User: What is the target, and where does the binder sit?

Advisor: It is a six-bladed beta-propeller from a Bacteroidales bacterium, possibly one domain of a larger protein. The site combines hydrophobic strand residues with charged loops.

User: The target sequence is: MFFLQFDVPHAVIISNDGLVYLCDRSHNRIQVFQKDGKFIFEEFIAKNTSGLGSTWDIDFSHDPGQKFIYVADGTNQCVWMLERENLKTIGKFGRIGRYAGEFIWVHSIAVDSDGNIYTGEVYTGKRAQKFLLKQDS

The starting nanobody is: QVKLEESGGGLVQAGGSLRLSCAASGSTSNIFNVGWFRQAPGKEREFVADILLIINLEYYADSVKGRFTIYRDNYKNTVYLQMNSLKPEDTAVYYCNARKSHSENDYWGQGTQVTVSS

Backbone model:
């Protein structure tokens, strides 16, 4: 049985240019590798997040160059928007509040081919939110 | 320093429409998002709608989805909230909020009153 040395990564995705992005949720970071496993660099997202960590799920922007990354953060209850090139945080969005005695946990994120963003929440188990990318001509 | 000025509030009958405007001035070059919040008497301020200016991404509170539309006019440095099918529950002071890229600082307008009569 093989358990050790895997902190279970919360998410892994591969960019069109062949880089592997790994969410290491418990350490509040995204690590970038080549497909052969060579480590390239890492960056921290909300570095001081305690408990369950900040980097819960990840997806790319829909453009062919995948210029942006979206990171679902169940602990801080938001979506982080990053530049993919350097993983620097541009900002955060998402209307996620905490009510007395309840948690609303953004757990998952997906981007469709039109660039719309969808989030799923755990604990309540019943809400998907849609963030609409509006195309200008 | 960003200055936000709301306008377009007023009194309207249920089922009617209003368009709120949020005009931004000052150091506006790196605004990441502009959004609308509202506060009814005796209640906490709540989220209404937001638009990310870099990629034109928009999203809404469930209570206004399908009725309200947020959009921008880059030529006027202005973000609008089109409010259709208004209900008495929409009565509140509406506040514009902006946040710059790479910043935790929020900028708030003074608010504009919206009153929806039955």
């Amino acid at each position: 049985m093989f358990f050790l040395q895997f902190d279970v990564p919360h998410a892994v995705i591969i960019s069109n240019d062949g880089l592997v992005y790994l969410c290491d949720r418990s350490h509040n970071r995204i690590q970038v590798f080549q497909k052969d496993g060579k480590f390239i660099f890492e960056e921290f997202i909300a570095k001081n997040t305690s408990g369950l960590g900040s980097t819960w799920d990840i997806d790319f922007s829909h453009d062919p160059g995948q210029k942006f990354i979206y990171v679902a953060d169940g602990t801080n209850q938001c979506v982080w928007m990053l530049e993919r090139e350097n993983l620097k945080t541009i900002g955060k969005f998402g209307r996620i509040g905490r009510y007395a005695g309840e948690f609303i946990w953004v757990h998952s994120i997906a981007v469709d081919s039109d660039g719309n963003i969808y989030t799923g929440e755990v604990y309540t188990g019943k809400r998907a939110q849609k963030f609409l990318l509006k195309q200008d001509s | 320093q960003v200055k936000l000025e709301e306008s377009g509030g007023g009194l309207v009958q249920a089922g009617g429409s209003l368009r709120l405007s949020c005009a931004a001035s000052g150091s506006t070059s790196n605004i990441f998002n502009v959004g609308w919040f509202r506060q009814a008497p005796g209640k906490e301020r709540e989220f209404v709608a937001d638009i990310l200016l870099i990629i034109n991404l928009e999203y809404y509170a469930d209570s206004v989805k399908g009725r309200f539309t947020i959009y921008r006019d880059n030529y006027k440095n202005t973000v609008y909230l089109q409010m259709n099918s208004l209900k008495p529950e929409d009565t509140a002071v509406y506040y514009c909020n902006a946040r710059k890229s790479h910043s935790e600082n929020d900028y708030w307008g003074q608010g504009t009153q919206v009153t929806v009569s039955s």

How do they meet?

Advisor: I number each chain sequentially, without an antibody scheme. The nanobody's CDR2 lies across target F68, M81, F93 and F131 and pairs backbones with L132 and K134, while CDR1 and CDR3 meet target I90 and K92. All structures and binding outcomes here are computed, and none is measured. Each round mutates the best nanobody so far, called the reference.

User: What does L57P/H102N do to the starting design?

Advisor: Predicted affinity is far lower, and no reliable pose emerges. In the reference, CDR2's L57 rests against target F93, I117 and F131 through L133, while CDR3's H102 hydrogen-bonds to the backbone of target T89 and I90. Proline may distort the paired stretch of CDR2, though asparagine could share the blame.

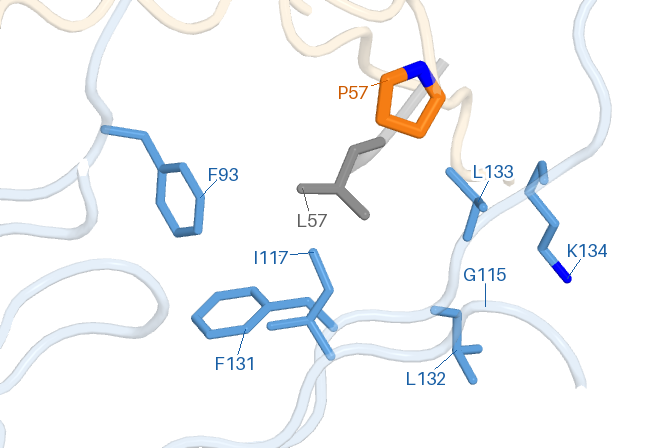
L57P near target F93, I117 and F131, with the old side chain gray, the new one orange and target residues blue. Each close-up shows one of several predicted models, with close polar atoms joined by dashes; some don't hold up in repeat predictions, and the text doesn't count them.

User: And N56M/Y59T?

Advisor: The modelled interaction gets much weaker, with no dependable placement. Both sit in CDR2: N56 hydrogen-bonds to target D136, and Y59 lies against target F93 and F131 while bonding to G94's backbone. Methionine lacks the polar group and threonine the reach, so either could matter.

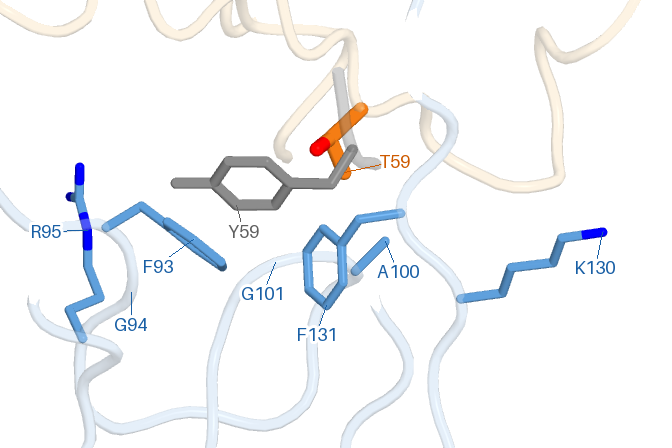
Y59T beside target F93, G94 and F131.

User: What about L52I/H102Y?

Advisor: This is predicted to boost binding and becomes the reference. CDR2 position 52 still touches target F93. Y102 keeps the backbone bond to target I90 and loses the one to T89, but hydrogen-bonds to E83 and spreads over K88 and T89. That longer reach plausibly outweighs a few contacts lost by binder I55 and L57, although neither mutation is tested alone.

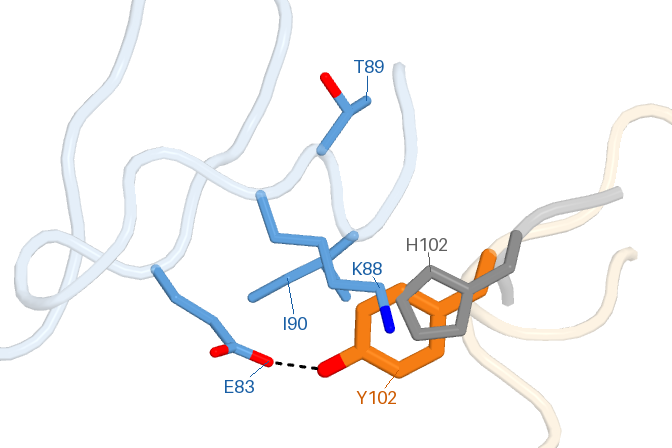
H102Y among target E83, K88, T89 and I90.

User: How does I52V/I55V/R99Q/E104D fare?

Advisor: Predicted affinity is higher, so all four carry forward. V52 retains target F93, while CDR2's V55 keeps target F68 and M81 but gives up Y70. In CDR3, R99 sits near target R95, so neutral glutamine may relieve repulsion. Position 104 has no stable contact before or after. Binder F32 also gains target F93, and binder E58 forms a salt bridge with target K134.

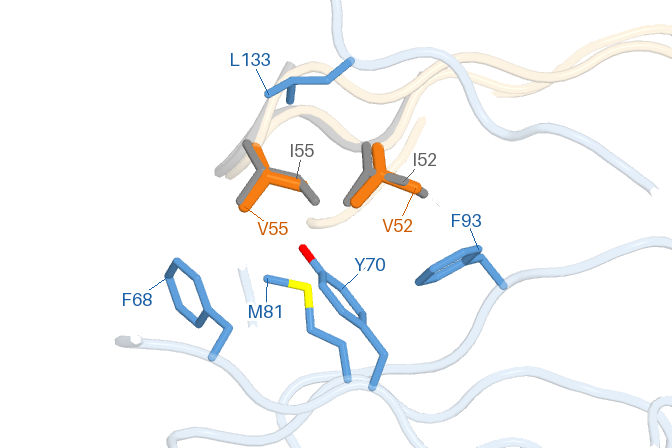
I55V and I52V near target F68, Y70, M81 and F93.

User: What happens with F32W/Y59E?

Advisor: The pair is predicted to be severely damaging, leaving the pose uncertain. CDR1's F32 nestles among target M81 and I90 through F93, where tryptophan may be too bulky. Glutamate replaces Y59's ring with a charge beside hydrophobic residues.

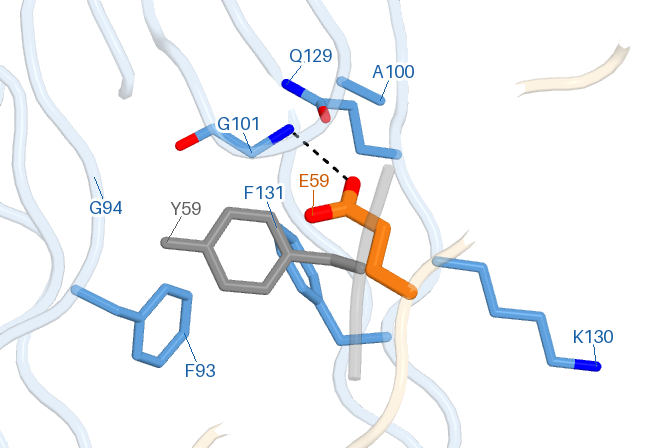
Y59E near target F93, G94 and F131.

User: And F32I/Y59R at the same positions?

Advisor: Predicted binding drops sharply, again without a trustworthy pose. Isoleucine stays hydrophobic but lacks F32's flat face, and arginine may be a poor substitute for Y59 against target F93 and F131.

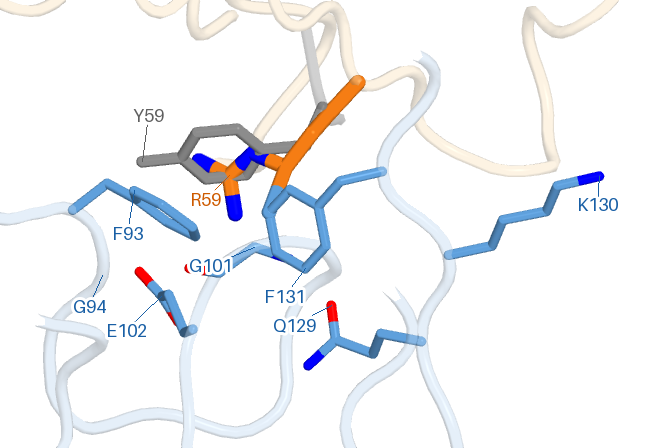
Y59R near target F93, E102 and F131.

User: What does V52F/Y59E give?

Advisor: The modelled interaction is far weaker, and the nanobody has no settled position. Binder V52 and Y59 both touch target F93. Phenylalanine could crowd it, but losing the tyrosine may be explanation enough.

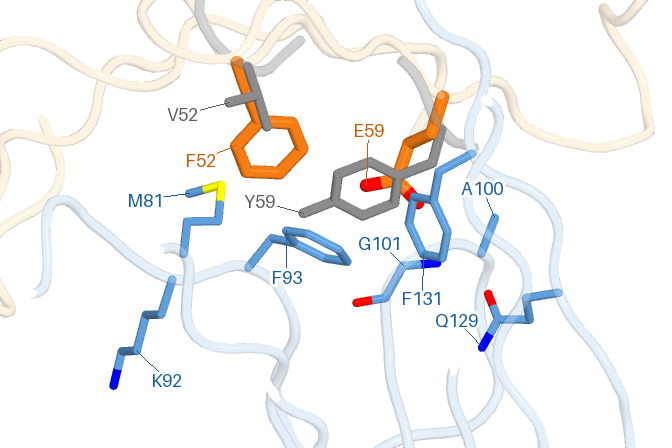
Y59E and V52F around target M81, F93 and F131.

User: How about V52I/V55I/S101M/N105D?

Advisor: These are predicted to be tolerated, with essentially no change, so the reference stays. I52 keeps target F93 and I55 regains target Y70. In CDR3, M101 leans on target I90, which serine only grazes, and position 105 stays without a lasting partner. The extra contact brings no evident benefit.

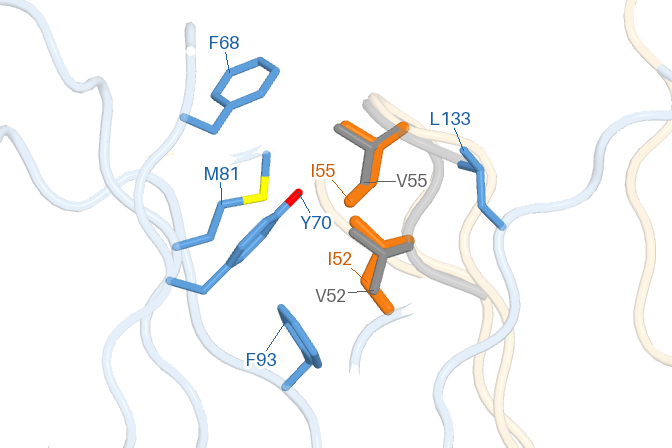
V55I and V52I near target F68, Y70, M81 and F93.

User: And F32Q/Q99Y?

Advisor: They are predicted to diminish binding greatly, and no convincing pose remains. Glutamine puts a polar group in F32's largely hydrophobic niche, while tyrosine adds bulk where Q99 just brushes target K92. Three different F32 replacements now accompany large losses, suggesting that its ring matters.

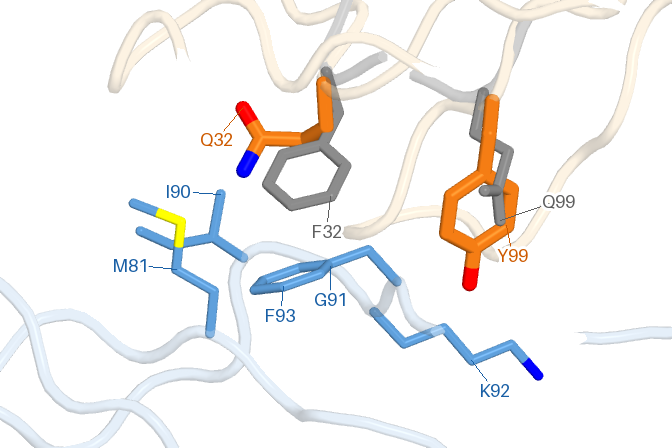
F32Q and Q99Y laid onto the reference pose, near target M81, I90, K92 and F93.

User: What comes of V52A/Y59L?

Advisor: Predicted affinity falls steeply, with no reliable arrangement. Alanine offers target F93 less surface than valine does. Leucine preserves hydrophobicity at 59 but has neither a ring nor a hydroxyl to offer target G94, so hydrophobicity alone may not suffice.

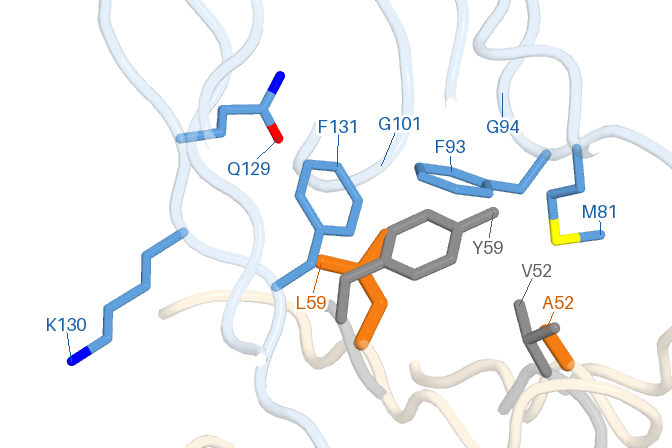
Y59L and V52A near target F93, G94 and F131.

User: What about N33Y/N56H/L57F/Y102L?

Advisor: The set is predicted to be highly damaging, and its pose is unresolved. CDR1's N33 hardly meets target K92, but the others alter established contacts: N56 with target K134, L57 with target I117 and F131, and Y102 with target E83. Leucine cannot make that last hydrogen bond and the new rings may crowd, but the causes cannot be separated.

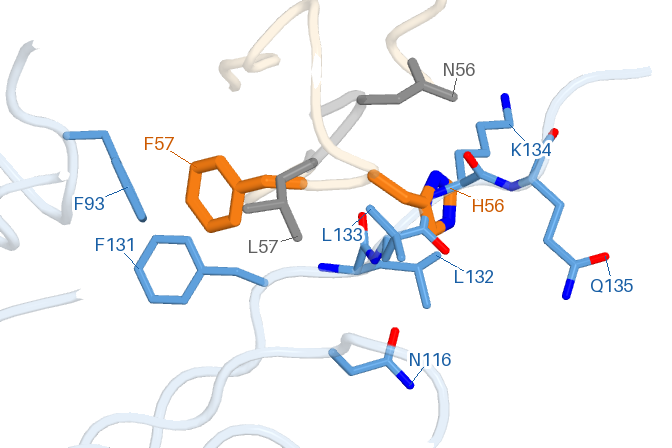
L57F and N56H laid onto the reference pose, beside target F131, L133 and K134.

User: How does N56T/D106E do?

Advisor: The modelled interaction gets stronger, making this the reference. T56 keeps the backbone pairing with target K134 and trades another bond to that residue for one to D136. In CDR3, D106 has no steady partner, whereas the longer glutamate forms a salt bridge with target R95. Binder V55 also picks up target L133. Either mutation could contribute.

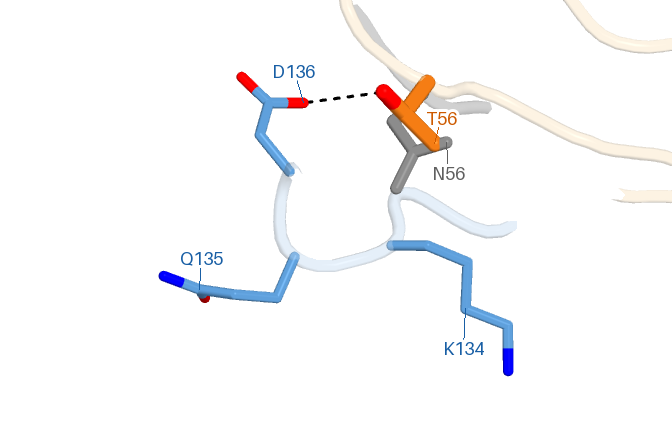
N56T beside target K134, Q135 and D136.

User: And V55T/T56V?

Advisor: Predicted affinity is much lower. T55 keeps target F68 and M81 but loses L133, and V56 keeps target K134 but loses the D136 bond. The shapes barely change, so the likely problem is a hydroxyl moved from a polar partner to a hydrophobic patch.

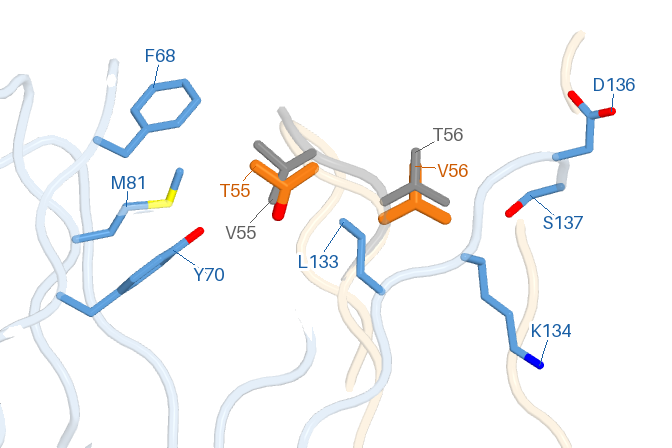
V55T and T56V near target F68, M81, L133 and D136.

User: What does V52I/I54P do?

Advisor: It is predicted to diminish binding heavily, with no credible pose. Isoleucine at 52 appears in earlier well-behaved designs, which points to proline. CDR2's I54 covers target F68, M81 and I90, and proline probably sacrifices that coverage and bends the loop.

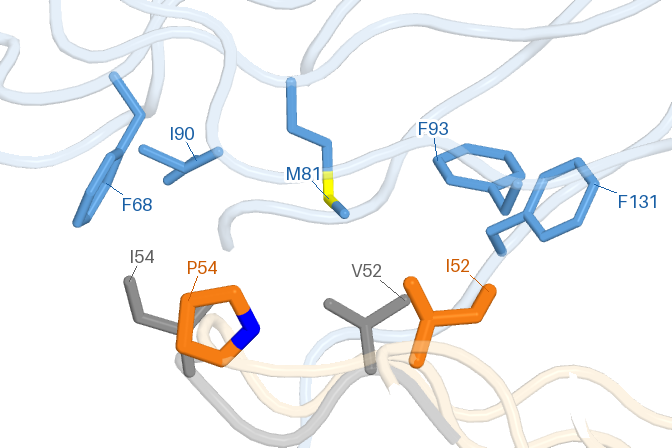
V52I and I54P near target F68, M81, I90 and F93.

User: And N33W/I54Y/V55D/N97Q?

Advisor: The modelled interaction gets far weaker, and the nanobody adopts a different pose. Y54 and D55 leave the hydrophobic patch around target F68 and M81: the tyrosine meets target D17, G18 and K35, and the aspartate pairs with K35. W33 has no stable contact, and CDR3's Q97 lacks N97's hydrogen bond to target R95. Bulk and charge probably suit the original patch poorly.

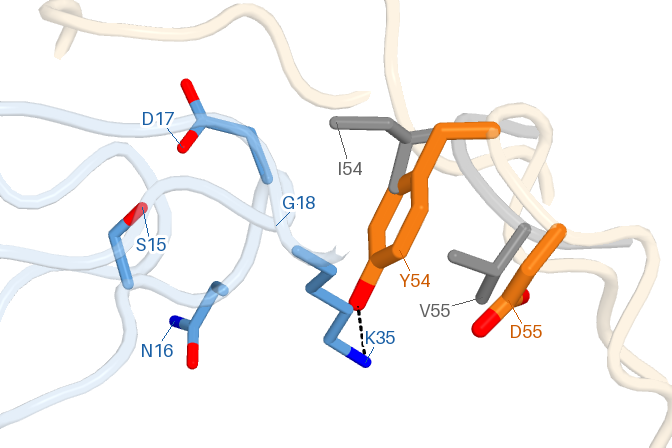
I54Y and V55D near target D17, G18 and K35, with the old binder laid onto the new pose.

User: Which design is best overall?

Advisor: The reference from round 12 is, with much higher predicted affinity than the start and a confidently modelled interface. It carries L52V/I55V/N56T/R99Q/H102Y/E104D/D106E.

Its sequence is: QVKLEESGGGLVQAGGSLRLSCAASGSTSNIFNVGWFRQAPGKEREFVADIVLIVTLEYYADSVKGRFTIYRDNYKNTVYLQMNSLKPEDTAVYYCNAQKSYSDNEYWGQGTQVTVSS

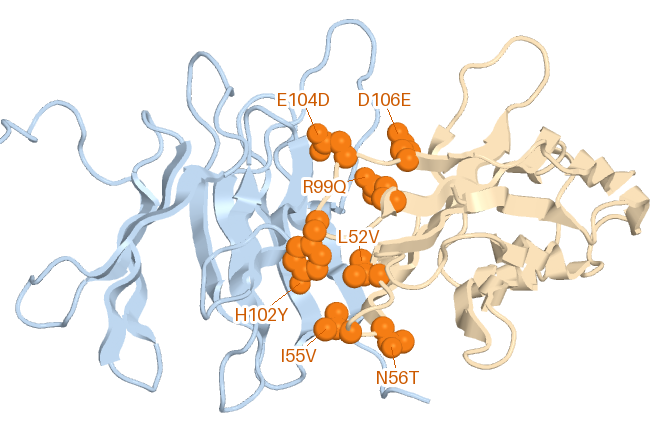
The final complex, with the target pale blue, the binder pale orange and side chains that differ from the start as orange spheres.

User: What does this target want from a binder?

Advisor: The predictions favor a hydrophobic center with polar partners around it, though mutations always come in groups, so individual roles are inferred. The binder's F32 and Y59 supply rings against target F93 and its neighbors. Binder positions 52, 54, 55 and 57 suit aliphatic side chains, with valine or isoleucine acceptable at 52 and 55.

Around that center, the predictions favor CDR2 backbone pairing with target L132 and K134, a small hydrogen-bonding residue at 56 for target D136, and tyrosine at 102 for target E83. Near target K92 and R95, they favor neutral glutamine at 99 and glutamate at 106. They disfavor replacing F32 or Y59, putting proline in CDR2, and placing polar or charged groups at 55.